Client: The target is an Rrf2 family transcriptional regulator from Acetobacteraceae. The site mixes greasy and aromatic side chains with lysine, arginine and histidine. How can a 77-residue minibinder cover the nonpolar surface while satisfying the polar groups beside it?

The target sequence: MRLLASTDFALRILLKLGEDPARQLSTEELSAGIGVPRNHVQKIVQYLATAGLVRTQRGARGGVTLARPASEIRIGAVVRRLEAGQALVECFRADGGACCFSPTCRLAGTLGDAREAFMAVLDRTSLAACLTPLQHFVDDGPL

The starting binder: SEKERILREYGLDIEVLKTLDREAIVEEVKKAMKNSDKPIDADILVIISDYLEEEAGMSKDDALRLYFRLFDILMNQ

Co-folded model of the target and the binder:
Amino acid sequence: MRLLASTDFALRILLKLGEDPARQLSTEELSAGIGVPRNHVQKIVQYLATAGLVRTQRGARGGVTLARPASEIRIGAVVRRLEAGQALVECFRADGGACCFSPTCRLAGTLGDAREAFMAVLDRTSLAACLTPLQHFVDDGPL
Amino acid sequence: SEKERILREYGLDIEVLKTLDREAIVEEVKKAMKNSDKPIDADILVIISDYLEEEAGMSKDDALRLYFRLFDILMNQ
Repeated sequence: MRLLASTDFALRILLKLGEDPARQLSTEELSAGIGVPRNHVQKIVQYLATAGLVRTQRGARGGVTLARPASEIRIGAVVRRLEAGQALVECFRADGGACCFSPTCRLAGTLGDAREAFMAVLDRTSLAACLTPLQHFVDDGPL
Repeated sequence: SEKERILREYGLDIEVLKTLDREAIVEEVKKAMKNSDKPIDADILVIISDYLEEEAGMSKDDALRLYFRLFDILMNQ
């Protein structure tokens, strides 16, 4: 199970902004902070702004800030919005990937349960919880 | 337009792109990504997204979603 690269980068931008919510960060600062080229950061910021997650200001001292408190941003909501229309596993696609192991279709059921568990963790996790050193949500689960 | 000129250099038929739905655009760009003569990079994906929004009437949200999907495909090539 894999997130789109832009979903990962969007979450990293949100975490960076949440570290000091009062400080505006430029796209240059965000680019340097997460190691992603500035033009890609600009596209991600545009998207986050349309989603109401960040606010942008123009000018020499302009920048990007969170549009809502980090405690009100659900990680699962961000992921669902960015991943909308993506099949999280190949076997859930309509294009026939799901039919290659007919006697093992129970695997599709198990993978569906795993996806639901993955999303359930994210749905109950706020951005603020990811900023705190007590990270049961980021490293929980059997190793 | 300058975006049209640049995209043609990368093997993208502008008149076709304007008529395609999102999934068909993805397939056309994937075909162009396999061209070794002038490889598509992330800067070209930005130009594709901006062109579709600015000149082909795609909504900003749809153009950004298309960009993110194409970017993920590029990163996994």

Consultant: It starts with two helices. On the binder's helix 4, Asp43 hydrogen-bonds to the target's Asn39, and Asp50 forms a salt bridge with the target's Lys43. Helix 5 supplies the nonpolar Leu64, Phe68 and Phe71. All structures and outcomes here are model predictions, untested by experiment. Each trial mutates the best binder so far, called the reference.

Client: Tell me what phenylalanine in place of Leu64, with alanine in place of Asn76, does to predicted affinity.

Consultant: Leaves it about unchanged, so the reference stays. Phenylalanine touches the same target residues as leucine: Lys43, Gln46 and Tyr47. Alanine gives up only a marginal contact with the target's Arg2.

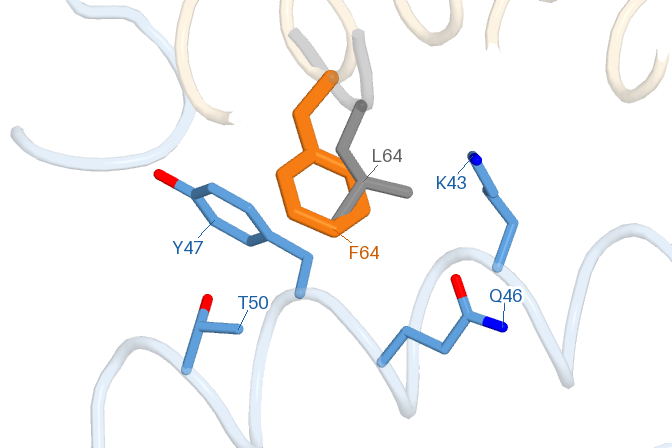
Phenylalanine in place of Leu64 near the target's Lys43, Gln46, Tyr47 and Thr50, with old side chains gray, new ones orange and target residues blue. Throughout, dashed lines are the polar contacts of just the one model drawn; the text counts only contacts that most of the models share.

Client: Verdict on valine in place of Phe68 and glycine in place of Phe71?

Consultant: Predicted to be severely detrimental, with no reliable placement of the binder. Phe68 lies against the target's Ser6, Lys43, Ile44, Tyr47 and Leu82, and Phe71 against Ala5, Phe9 and His40. Removing both rings probably hollows out the interface, and glycine may also loosen the helix.

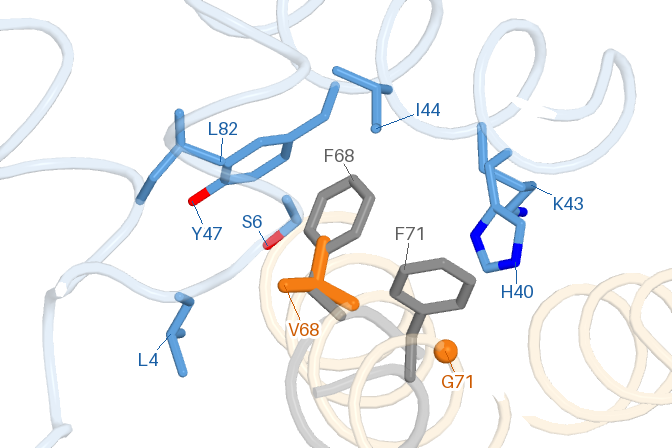
Valine in place of Phe68 and glycine in place of Phe71, with the target's Ser6, His40, Ile44 and Tyr47.

Client: Estimate whether arginine in place of Lys3 improves, impairs or maintains binding.

Consultant: Likely maintains it, in the model, and the reference stands. This helix 1 position keeps its positive charge, and neither side chain has a lasting contact with the target.

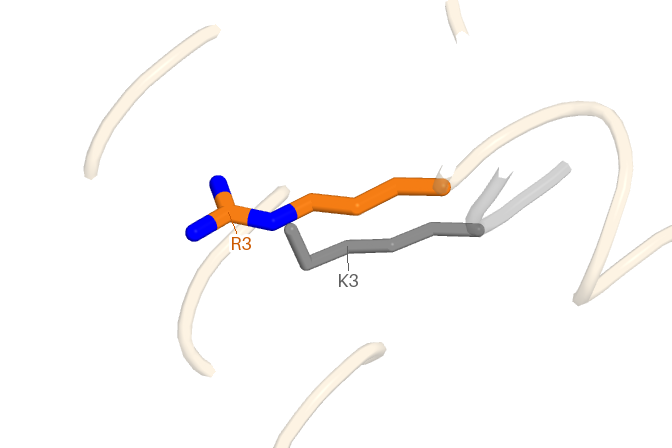
Arginine in place of Lys3, with no target residue close enough to draw.

Client: What do asparagine in place of Leu64 and tyrosine in place of Phe68 do to affinity?

Consultant: Lower it sharply, by prediction, leaving no trustworthy pose. Both original side chains rest against the target's Tyr47 and Lys43. An amide and a hydroxyl would need hydrogen-bond partners once buried, and may find none here. Either mutation could be responsible.

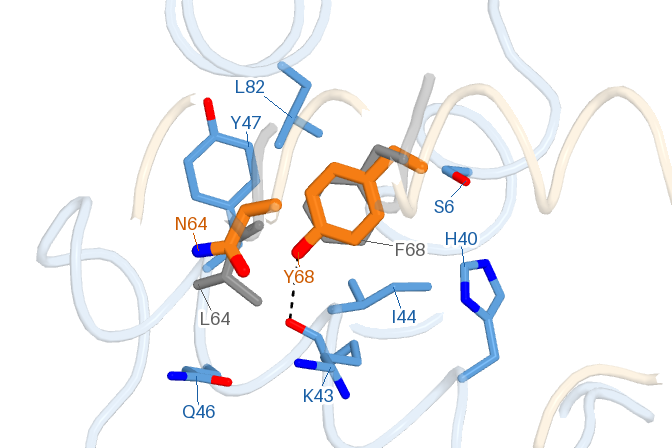
Asparagine in place of Leu64 and tyrosine in place of Phe68, near the target's Lys43, Ile44, Tyr47 and Leu82.

Client: Verdict on leucine in place of Asp61 and histidine in place of Arg65?

Consultant: Beneficial, as computed, and the pair becomes the reference. On helix 5, Asp61 only grazes the target's Tyr47, Thr50 and Arg81, whereas leucine settles against Tyr47. Arg65 hydrogen-bonds to Tyr47 and the backbone of Arg81, but brings its positive charge close to that arginine's. Histidine trades those bonds for packing against Tyr47. Better cover of the ring and less repulsion may both contribute.

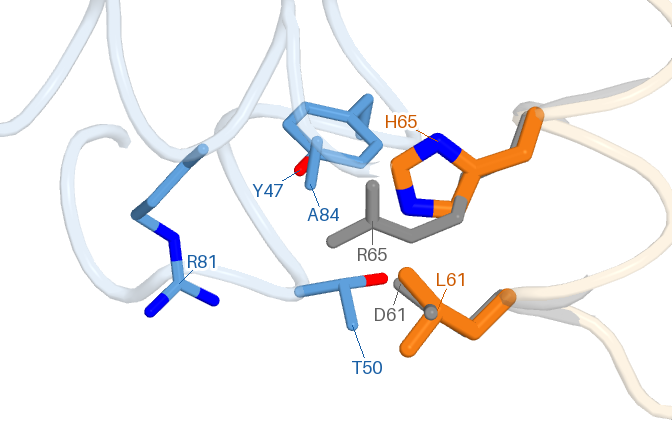
Leucine in place of Asp61 and histidine in place of Arg65, beside the target's Tyr47, Thr50, Arg81 and Ala84.

Client: Estimate the effect of threonine in place of Tyr67 and serine in place of Asp72.

Consultant: Binding is predicted to be badly impaired, and the pose becomes uncertain. Tyr67 hydrogen-bonds to the target's His40 and leans on Lys43, while Asp72 touches Leu4 and hydrogen-bonds to the backbone of Ala5. The small, neutral replacements may not sustain these links along helix 5.

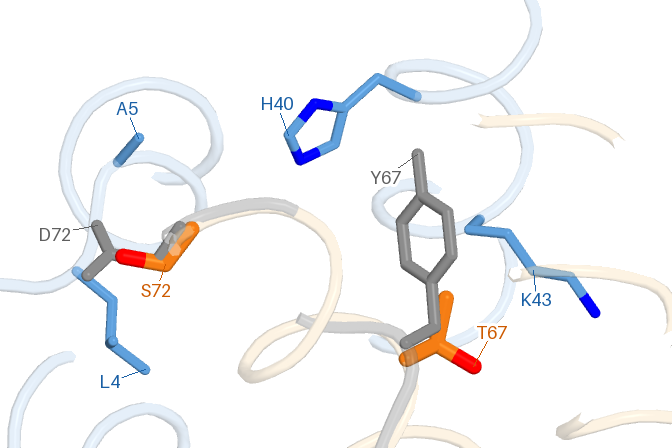
Threonine in place of Tyr67 and serine in place of Asp72, with the target's Leu4, Ala5, His40 and Lys43.

Client: Tell me what threonine in place of Asp50 and asparagine in place of Phe68 do to affinity.

Consultant: The prediction drops steeply, with no convincing complex. Threonine cannot supply Asp50's salt bridge to the target's Lys43, and asparagine puts a small polar group where a ring meets Ile44, Tyr47 and Leu82. Either loss might be enough.

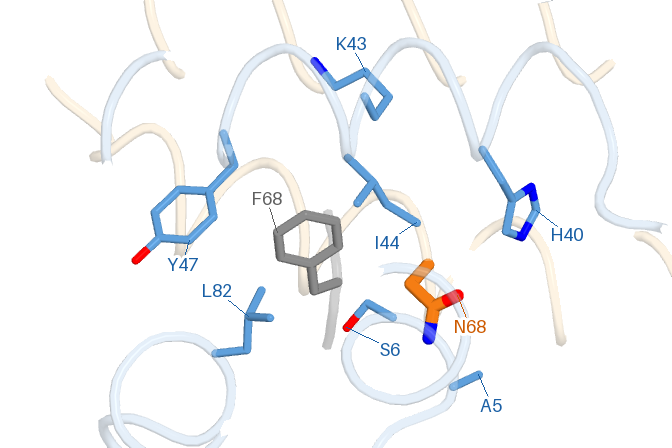
Asparagine in place of Phe68, among the target's Ser6, Ile44, Tyr47 and Leu82.

Client: Verdict on glutamate in place of both Asp50 and Phe71?

Consultant: Strongly detrimental in the model, which cannot dock the binder with confidence. Position 50 keeps its charge, though the longer chain could misalign the bridge to the target's Lys43. The more drastic change puts a carboxylate where Phe71 meets the target's nonpolar Ala5 and Phe9, which is plausibly costly.

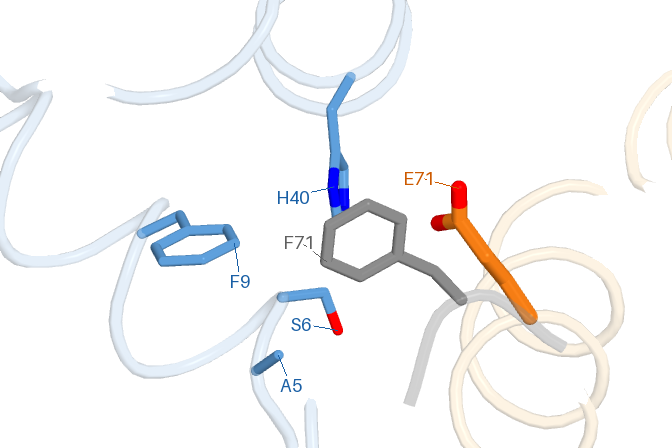
Glutamate in place of Phe71, near the target's Ala5, Ser6, Phe9 and His40.

Client: Would serine in place of Asp50 and arginine in place of Leu61 improve, impair or maintain binding?

Consultant: Greatly impair it, the prediction says, and no dependable pose emerges. Serine removes a negative partner of the target's Lys43. Arginine replaces leucine's nonpolar contact with Tyr47 by a positive group near the target's Arg81. Both plausibly suit this basic surface poorly.

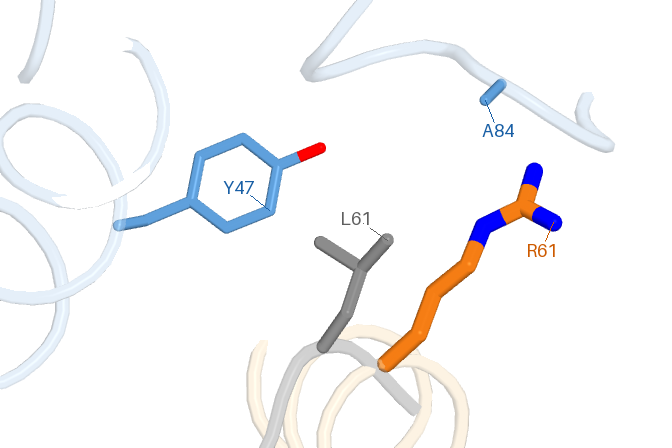
Arginine in place of Leu61, beside the target's Tyr47 and Ala84.

Client: What does aspartate in place of both Glu15 and Leu61 do to affinity?

Consultant: Lowers the predicted affinity, so Leu61 stays. Position 15, on helix 2, has no persistent target contact either way. Asp61 forms a salt bridge with the target's Arg81, but the packing against Tyr47 goes, as does the binder's Val46 contact with Asn39. This suggests that covering the tyrosine is worth more than an ion pair, which must compete with water.

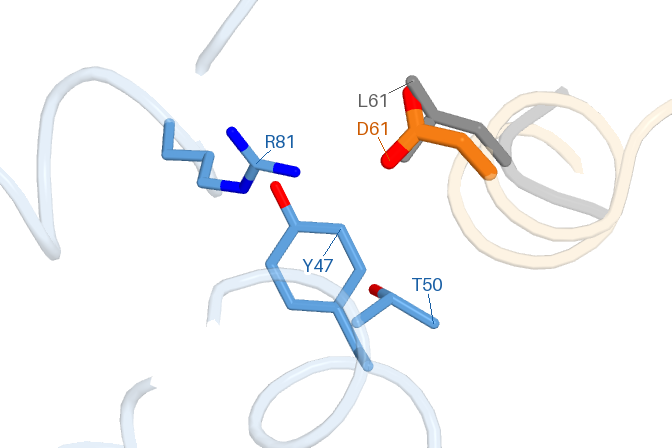
Aspartate in place of Leu61, with the target's Tyr47, Thr50 and Arg81.

Client: Verdict on aspartate in place of Tyr67?

Consultant: Predicted to be beneficial, and it becomes the reference. Aspartate keeps tyrosine's hydrogen bond to the target's His40 and its contacts with His40 and Lys43, but the binder shifts. On helix 4, the backbone of Ala42 now hydrogen-bonds to His40, Val46 moves against that ring, and Glu53 forms a salt bridge with Lys43. The binder's Val46 and Phe68 leave Lys43, and its His65 leaves Tyr47. A short, negative side chain seems to let helix 4 engage this basic patch more fully.

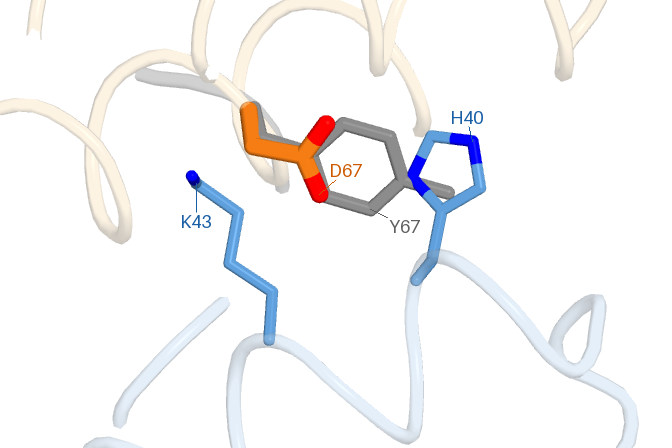
Aspartate in place of Tyr67 near the target's His40 and Lys43, with the old binder laid onto the new pose.

Client: Estimate the effect of glutamate in place of both Asp43 and Asp67.

Consultant: Likely a severe impairment, with no credible pose in the model. The binder's Asp43 hydrogen-bonds to the target's Asn39, and Asp67 to His40. Each mutation keeps the charge and adds one methylene, so reach and geometry appear to matter at one position or both.

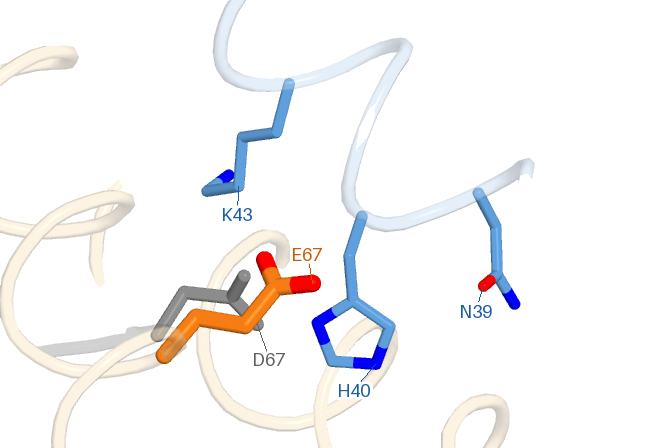
Glutamate in place of Asp67 near the target's Asn39, His40 and Lys43, with the variant laid onto the earlier pose.

Client: Tell me what tryptophan in place of Leu64 does to affinity.

Consultant: Cuts it drastically, by prediction, and the binder has no well-defined position. Since the shift, Leu64 nestles among the target's Ser6, Lys43, Ile44 and Tyr47. The double ring is probably too bulky for that space. Phenylalanine's tolerance here belongs to the earlier pose.

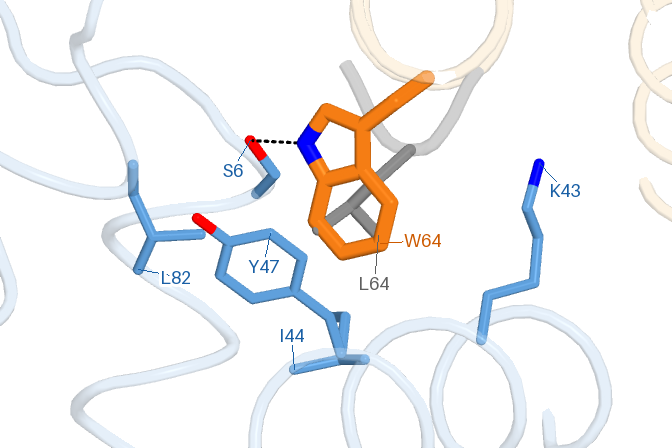
Tryptophan in place of Leu64, among the target's Ser6, Lys43, Ile44, Tyr47 and Leu82.

Client: Verdict on aspartate in place of Glu53 and alanine in place of Leu64?

Consultant: Highly detrimental, as modelled, without a secure pose. Aspartate may be too short for Glu53's salt bridge to the target's Lys43, and alanine probably leaves a cavity beside Ile44 and Tyr47. Their shares cannot be separated.

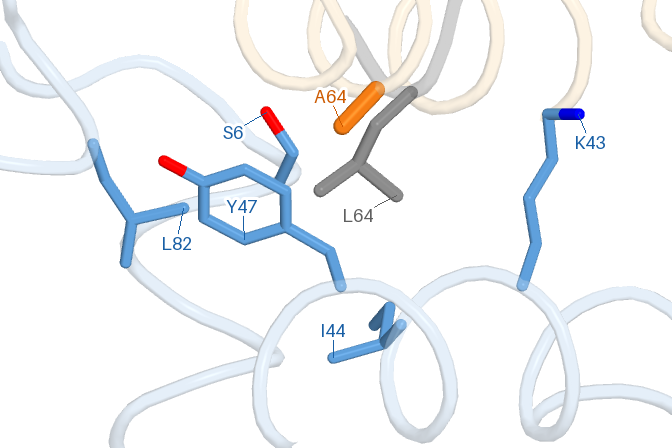
Alanine in place of Leu64 near the target's Ser6, Ile44 and Tyr47, with the variant laid onto the earlier pose.

Client: Would isoleucine in place of Leu45 and aspartate in place of Phe71 improve, impair or maintain binding?

Consultant: Markedly impair predicted binding. Isoleucine loses only a faint touch on the target's His40. Phe71 now covers the target's Val36, Pro37 and His40, and aspartate keeps just His40, adding a hydrogen bond to it. The binder's Ser49 gains a hydrogen bond to Lys43, but its Ala42 and Val46 lose their links to His40, and its His65 loses one to Ser6. The new bonds apparently cannot repay these losses.

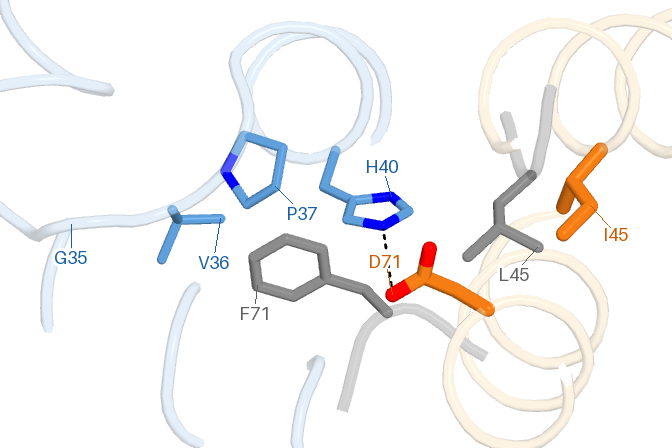
Aspartate in place of Phe71 and isoleucine in place of Leu45, with the target's Gly35, Val36, Pro37 and His40.

Client: What do methionine in place of Arg22 and tyrosine in place of Phe71 do to affinity?

Consultant: Raise it, according to the prediction, and both enter the reference. Arg22, on helix 3, only brushes the target's Leu4 and Gln86, and methionine makes no stable contact. Tyrosine keeps a ring against the target's Pro37 and His40 but drops Val36. These contacts do not explain the gain, and neither mutation can take sole credit.

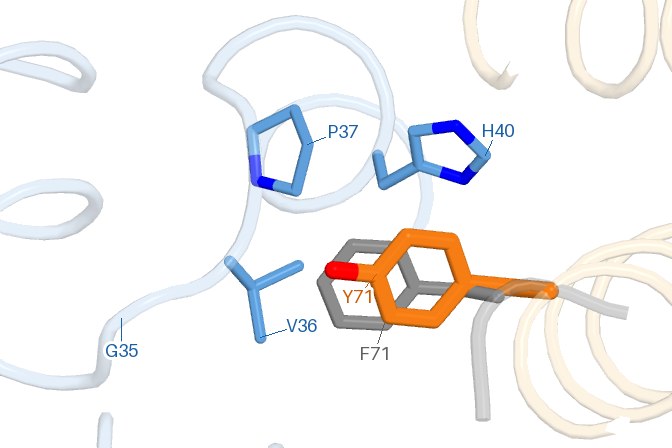
Tyrosine in place of Phe71, beside the target's Gly35, Val36, Pro37 and His40.

Client: Verdict on isoleucine in place of Glu53 and asparagine in place of Asp67?

Consultant: Predicted to be very detrimental. Isoleucine abolishes the salt bridge to the target's Lys43, and asparagine merely skims His40 and Lys43, without aspartate's hydrogen bond. The binder moves: Ala42 and Val46 disengage from His40, and earlier contacts return, including Phe68 with the target's Lys43. One or both negative charges probably hold the shifted pose in place.

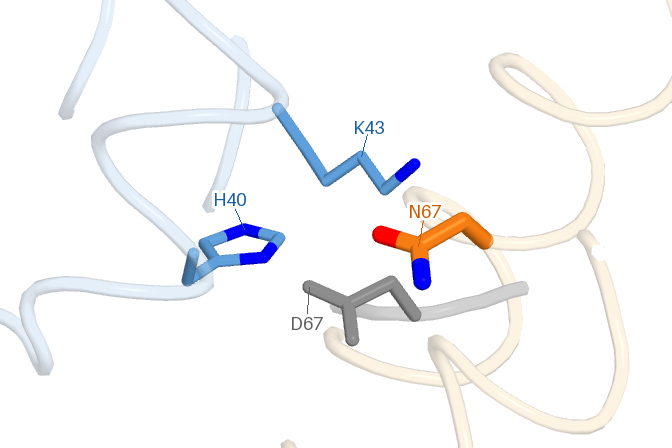
Asparagine in place of Asp67, near the target's His40 and Lys43.

Client: Which design comes out best overall?

Consultant: The one carrying Met22, Leu61, His65, Asp67 and Tyr71. It is predicted to bind far better than the start, with a confidently modelled interface.

Its sequence: SEKERILREYGLDIEVLKTLDMEAIVEEVKKAMKNSDKPIDADILVIISDYLEEEAGMSKLDALHLDFRLYDILMNQ

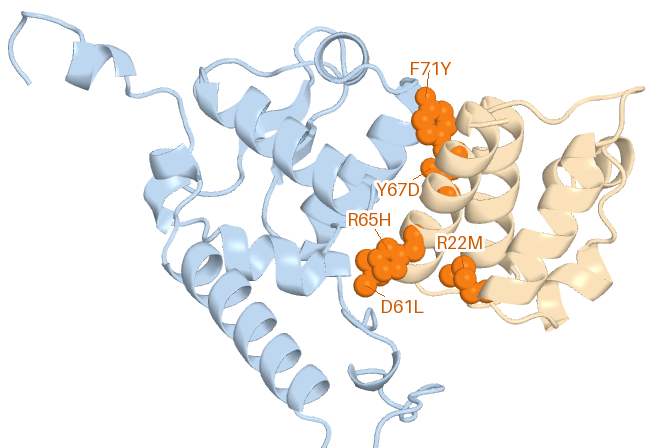
The final complex, with the target pale blue, the binder pale orange and side chains that differ from the start as orange spheres.

Client: So what does this target want from a binder?

Consultant: The predictions favor a snug nonpolar core on helix 5: Leu61 against the target's Tyr47 and Leu82, Leu64 against Ile44 and Tyr47, and Phe68 against Ala5, Phe9, Val36 and Ile44. They also favor an aromatic ring at binder position 71, over the target's Pro37 and His40. The binder's His65 fits at the edge, hydrogen-bonding to the backbone of the target's Leu82.

Beside that core, they favor acidic side chains of suitable length: Asp67 for the target's His40, Asp50 and Glu53 for Lys43, and Asp43 for Asn39.

They argue against tryptophan at binder position 64, small or polar residues at 64 and 68, charges at 61 and 71, and neutralizing or resizing those acids. Most of these warnings come from paired mutations, so the overall pattern is firmer than the rule for any one position.